Side-chain changes in a nanobody designed against a bacterial nucleotidyltransferase family protein

The target was a bacterial nucleotidyltransferase family protein, or possibly one domain of it. Its site combined a helical stretch bearing E10, E13, F14, G17 and L18, another bearing R56, E59 and V60, the strand residue R79, and loop residues including E19, L20, L76 and D77. All structures and binding outcomes below came from computation, and none was measured.

Target sequence: MTGQPSLGNELFEFVRGLELPGGDYAVFGSGPLIVRGIVEATNDLDIICRGEAWERVREVGEISSFDDGNECVNLLDGRITFGVTWKYGAFDLDELIDTAEIIQDLPFVRLEHVVAYKEAADRPKDRKHLAVLRRWSGG

Starting nanobody: QVQLQESGGGLVQAGGSLRLSCAASGSIDSINSMTWYRQAPGKQREWVATMISDGDKLYASSVEGRFTLSRDNAKNTVYLQMNSLKPEDTAVYYCNLLMRMTQYWGQGTQVTVSS

This is the structural model for those sequences.
Amino acid sequence: MTGQPSLGNELFEFVRGLELPGGDYAVFGSGPLIVRGIVEATNDLDIICRGEAWERVREVGEISSFDDGNECVNLLDGRITFGVTWKYGAFDLDELIDTAEIIQDLPFVRLEHVVAYKEAADRPKDRKHLAVLRRWSGG
Amino acid sequence: QVQLQESGGGLVQAGGSLRLSCAASGSIDSINSMTWYRQAPGKQREWVATMISDGDKLYASSVEGRFTLSRDNAKNTVYLQMNSLKPEDTAVYYCNLLMRMTQYWGQGTQVTVSS
Repeated sequence: MTGQPSLGNELFEFVRGLELPGGDYAVFGSGPLIVRGIVEATNDLDIICRGEAWERVREVGEISSFDDGNECVNLLDGRITFGVTWKYGAFDLDELIDTAEIIQDLPFVRLEHVVAYKEAADRPKDRKHLAVLRRWSGG
Repeated sequence: QVQLQESGGGLVQAGGSLRLSCAASGSIDSINSMTWYRQAPGKQREWVATMISDGDKLYASSVEGRFTLSRDNAKNTVYLQMNSLKPEDTAVYYCNLLMRMTQYWGQGTQVTVSS
């Protein structure tokens, strides 16, 4: 039904082409909502990673920091951000990655975990996304 | 081995155009992307544009609408058409090939935009 391209699809394709070690990463943040069409694609993707995937992205990307000082790695001028931790809530990297769902050959953090994260963060954009998700699932 | 050859740089007046080329040769395999970066003296390297292996194109906001990527698949060459050039586009432009999580860099080509 939809035929409109989005920047999120291009970024998903870029990540897919990196062929990062399976089991060592997952798309986080708004990505799981975007891939399902729940919210519109954004200009950036957040990816959690560990182990060999983390080491590989550190070799090819620009090393930087989140606002809280934790290390991150950027590709495409920050349109893709890789990290081993994220700021809000109870964050269990291994659980998020180990339980990830494969959608279109990419691992995505499960929606219930994304919801829990956004509820803990409780930023205006997180509340907006939660509201959109509620309407989507109620329809 | 993989080798990258940039060309097309030069001196141009503001408002003008240049076309950069990046040709890849050697043991070319599963290319992930070919990317243009630029670096002005005293500044950090800046991402400009990326051609993904499937032909999709991504641009930095500072150049979108003015710069256009294209490619010649037979020659493993990506082109960057730069229109409406501004003095702030002055930099050394580098081609980067990402192939199987290994980066290959060209030597760079100077673009100078005079006011």

Residues were numbered sequentially along each chain, without an antibody numbering scheme. Each candidate was built from, and compared with, the best nanobody so far, called the working design.

The first candidate combined I52L and Y59F in CDR2. I52 had rested against the target's F14, while Y59 only grazed its R79. The predicted effect was negative, and no reliable pose emerged. Both changes were conservative, one moving a branch point and the other removing a hydroxyl, and the contacts offered no explanation.

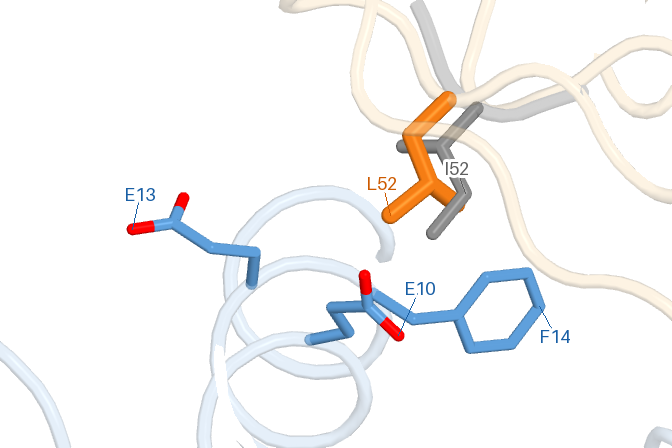
I52L is shown near the target's E10, E13 and F14, with the old side chain gray, the new one orange and target residues blue. Each close-up shows one of several predicted models, with close polar atoms joined by dashes; a bond that most other predictions lack is treated as absent in the text.

The next candidate made three CDR2 changes, I52L, D56T and L58Q. I52 had touched the target's F14, and both D56 and L58 had lain against its E10. A much weaker binder was expected, with no dependable placement on the target. Polar glutamine may have replaced useful hydrocarbon surface at 58, although its effect was not isolated.

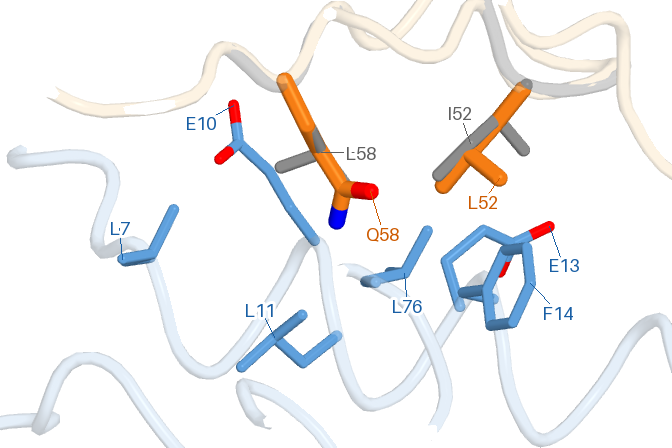
L58Q and I52L, laid onto the earlier pose, appear with target residues including E10, F14 and L76.

N32F in CDR1 was tested with M101W and Q103W in CDR3. N32 and Q103 had hydrogen-bonded to the target backbone at G17 and V60, respectively, and M101 had nestled among the target's L18, L20, R56, V57 and V60. The combination was predicted to be damaging and left the pose uncertain. Three large aromatic side chains together may have crowded the site.

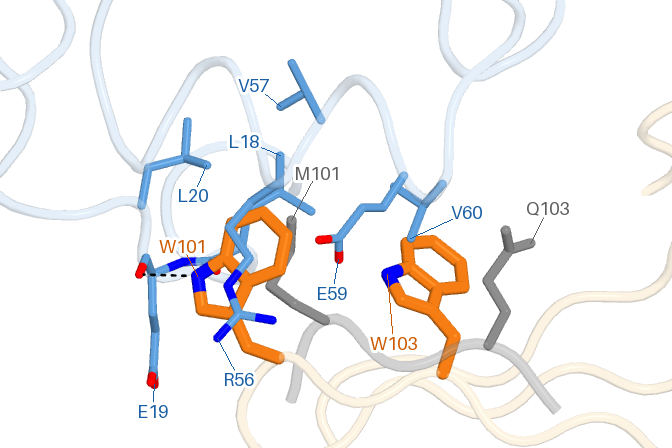
M101W and Q103W appear with target residues including L18, L20, R56 and V60.

Another candidate paired D54A in CDR2 with L98W in CDR3. D54 had pressed against the target's similarly charged E13, and L98 had brushed its L18 and V60. The modelled interface deteriorated, and the binder's position became unclear. Alanine removed a likely repulsion, but any benefit may have been outweighed by the bulk of tryptophan.

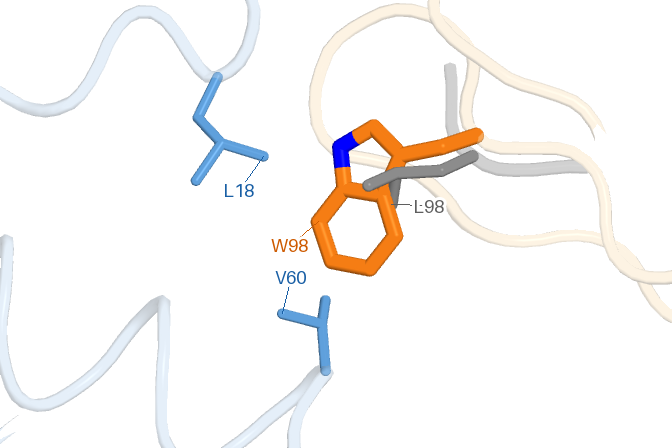
L98W, laid onto the earlier pose, is shown beside the target's L18 and V60.

T50P and K57S both altered CDR2, where T50 had made slight contact with the target's F14 and L76, and K57 had no consistent partner. This candidate was expected to be a weaker binder and could not be placed with confidence. Proline restricts the backbone and lacks an amide hydrogen, so it may have disturbed the loop's shape.

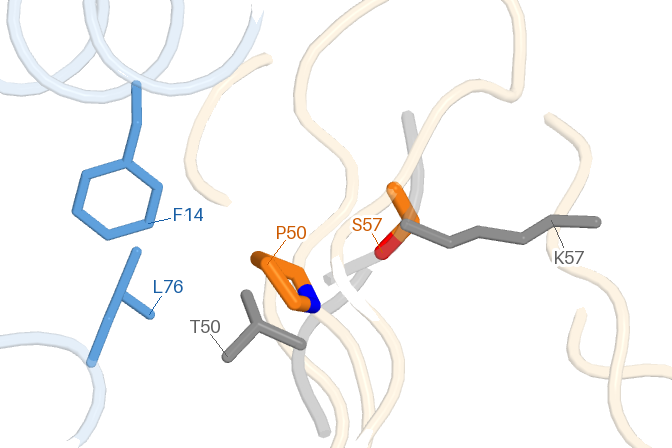
T50P and K57S are shown with the target's F14 and L76.

D56S, L58R and M101L followed. D56 and L58 had flanked the target's E10, while M101 had occupied the largely hydrophobic patch around its L18, L20 and V60. Their joint predicted effect was negative, with no settled pose. Arginine could in principle have paired with E10, but it also brought positive charge into the vicinity of the target's R79.

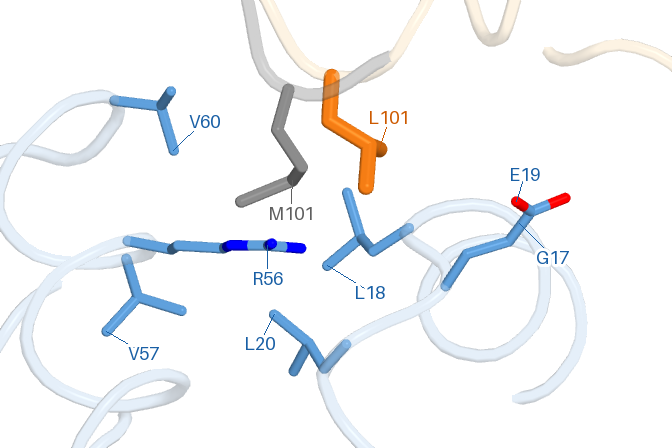
M101L, laid onto the earlier pose, appears among target residues including L18, L20, R56 and V60.

A further candidate carried D54M, L58K and Q103A. The original residues had contacted the target's E13, E10 and V60, respectively. These changes were predicted to be damaging, and no trustworthy complex was obtained. Alanine could not supply glutamine's side-chain hydrogen bond, and lysine again made 58 positive; either might have contributed.

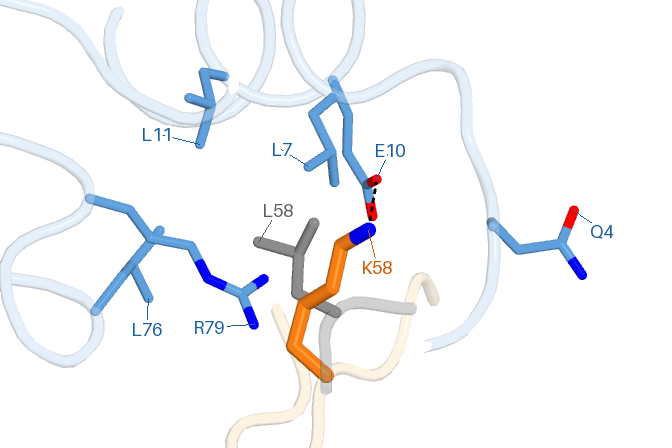
L58K is shown with target residues including L7, E10, L76 and R79.

S33F in CDR1 was combined with D54N and L58R. S33 had just reached the target's F14, while D54 lay against its E13 and L58 against its E10. The modelled interface deteriorated sharply, leaving no credible pose. Phenylalanine may have been too large for the serine's place. Every candidate with a positive charge at 58 had now fared poorly, though always alongside other changes.

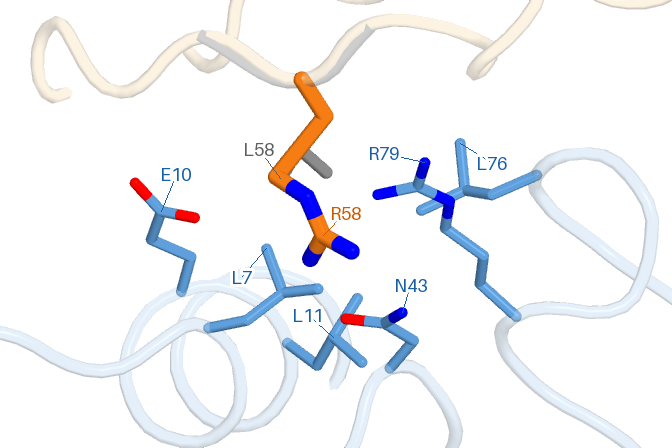
L58R, laid onto the earlier pose, appears with target residues including E10, L76 and R79.

Y59M, L98F and M101Q came next. Y59 had lightly touched the target's R79 and L98 its L18 and V60, while M101 had sat in the patch lined by L18, L20 and V60. A weaker binder was expected, and its orientation was unresolved. Glutamine's amide probably suited that greasy patch poorly, and the ring at 98 may have added crowding.

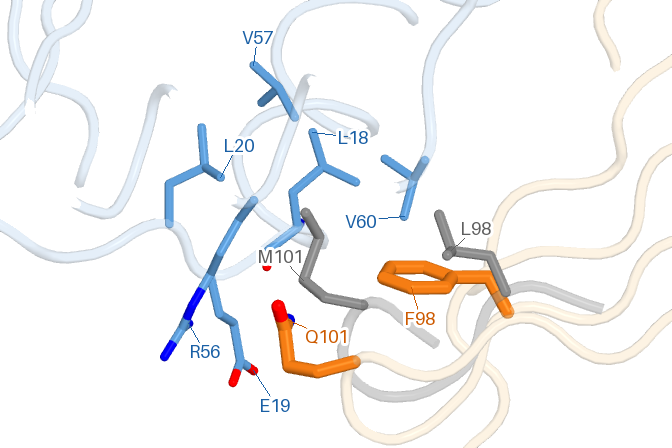
M101Q and L98F, laid onto the earlier pose, appear with target residues including L18, L20 and V60.

I52L was then paired with D56S, at positions that had contacted the target's F14 and E10, respectively. The modelled interface improved, and this candidate became the working design. L52 touched both F14 and L76, while S56 only skimmed E10. Wider hydrophobic contact and one fewer negative charge beside a glutamate were plausible reasons. Both changes had appeared in poorer candidates, so their value apparently depended on what accompanied them.

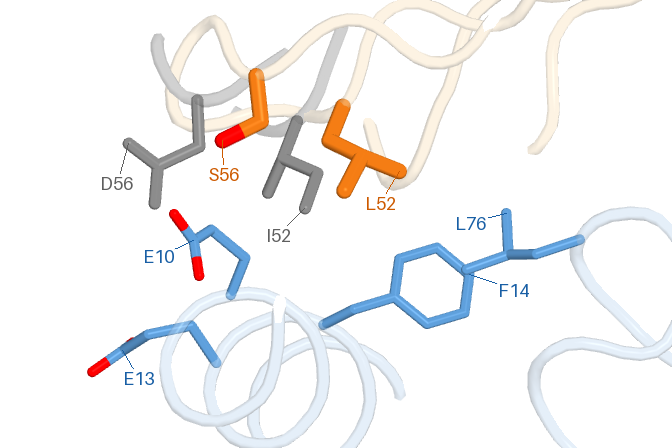
I52L and D56S are shown with the target's E10, E13, F14 and L76.

On this background, S56L was tested with L98F and R100L in CDR3. S56 had been at the edge of the target's E10, L98 lay against its V60, and R100 formed a salt bridge with its E19. The predicted effect was strongly negative, and no reliable pose remained. Leucine beside an acidic residue, or the extra bulk at 98, could have been responsible; the salt bridge's importance could not be separated out.

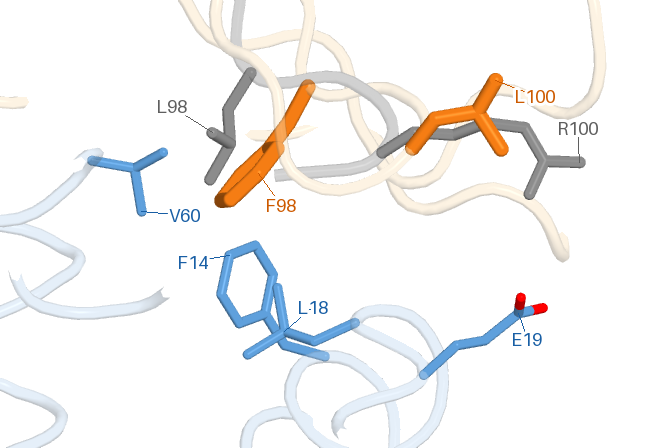
L98F and R100L are shown with the target's F14, L18, E19 and V60.

The next candidate contained L58M and Q103F. In the working design, L58 touched the target's L7, and Q103 still contacted and hydrogen-bonded to V60. The pair was predicted to be damaging. The nanobody shifted, bringing M58 against the target's F14 and L76, and F103 against its E59 and V60. The binder's Y37 and R45 gained hydrogen bonds to the target backbone at V60 and E59, and its T50 met F14. These gains apparently did not offset the loss of the Q103 hydrogen bond and the R100 salt bridge.

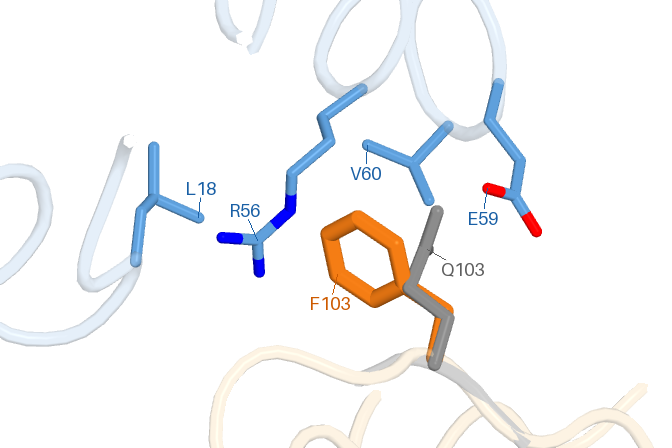
Q103F, with the old binder laid onto the new pose, appears beside the target's L18, R56, E59 and V60.

N32Q and L98I were tried together. N32 had lain against the target's F14 and L18 while hydrogen-bonding to the G17 backbone, and L98 had contacted V60. This candidate was expected to be a far weaker binder, and its placement was indeterminate. Glutamine's extra length or isoleucine's branching near the backbone may have spoiled a close fit.

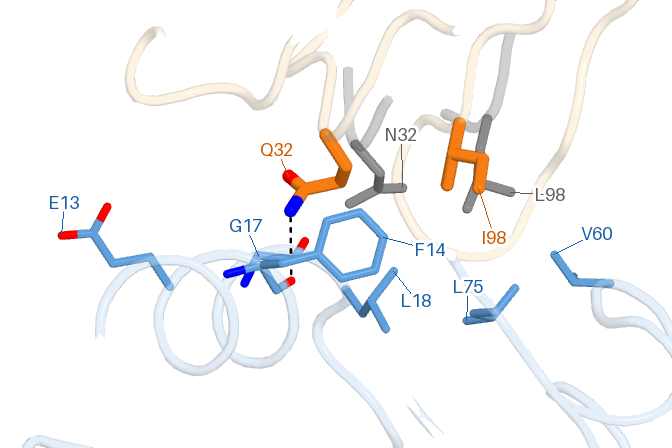
N32Q and L98I appear with target residues including F14, G17, L18 and V60.

N32V was next combined with D54S. N32 had the same contacts with the target's F14, G17 and L18, and D54 now sat near the like charge of its E10. The modelled interface improved greatly, and both changes entered the working design. V32 rested on F14 and G17, S54 lightly touched E10, and the binder's S56 gained a hydrogen bond to E10. Compact hydrophobic contact and reduced repulsion probably outweighed the lost G17 hydrogen bond. Neutralizing 54 was no guarantee, however, since alanine, methionine and asparagine there had all been part of poorer candidates.

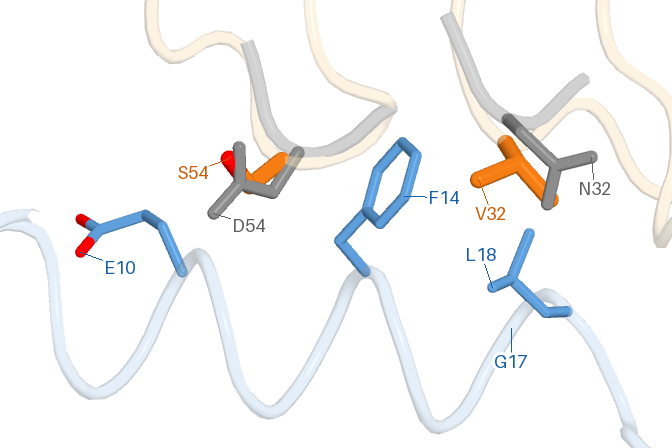
N32V and D54S are shown with the target's E10, F14, G17 and L18.

L58I, R100G and M101F were then introduced. L58 had been touching the target's R79, and R100 had formed a salt bridge with E19. M101 had contacted the target's L18, L20, R56, V57 and V60, with a backbone hydrogen bond to R56. The combination was predicted to be advantageous and was carried forward. I58 lay against E10, G100 had no steady partner, and F101 sat among L18, L20, R56 and V60. The framework residue W47 gained contact with the target's L76 and a backbone hydrogen bond to D77. L52 exchanged L76 for E13, and S56 lost its bond to E10. Phenylalanine may have filled the patch well, perhaps aided by glycine's flexibility, but no change was tested alone.

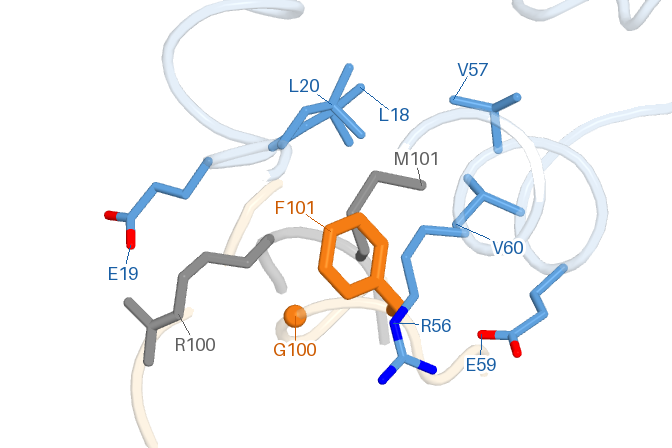
M101F and R100G appear with target residues including L18, E19, L20, R56 and V60.

This last candidate was the best overall, carrying N32V, I52L, D54S, D56S, L58I, R100G and M101F. Its interface was confidently modelled, and it was expected to be a much stronger binder than the starting nanobody.

Final nanobody: QVQLQESGGGLVQAGGSLRLSCAASGSIDSIVSMTWYRQAPGKQREWVATMLSSGSKIYASSVEGRFTLSRDNAKNTVYLQMNSLKPEDTAVYYCNLLMGFTQYWGQGTQVTVSS

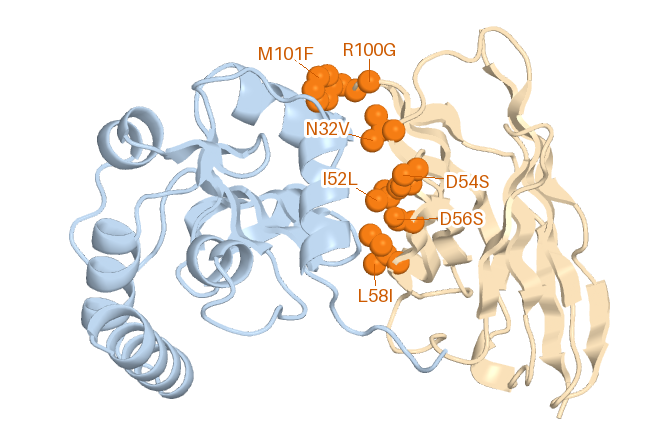
The whole final complex is shown with the target pale blue, the binder pale orange and side chains that differ from the start as orange spheres.

The predictions favored compact side chains around the target's F14, supplied by the binder's V32, S33, L52 and L98. Along the acidic face they favored serines over aspartates at 54 and 56, both finally hydrogen-bonded to the target's E13, and a branched hydrophobic residue at 58 against E10. The target's L18, L20, R56 and V60 suited phenylalanine at 101, while glutamine at 103 hydrogen-bonded to the backbone of E59 and V60. The binder's W47 covered the target's L76, D77 and R79, supported by Y59's backbone bond to R79 and E64's contact with P5. The salt bridge to E19 appeared dispensable. With the caution that changes were always tested in groups, the predictions argued against bulky residues at 32 and 33, positive charge at 58, proline at 50, and replacing L98 or Q103.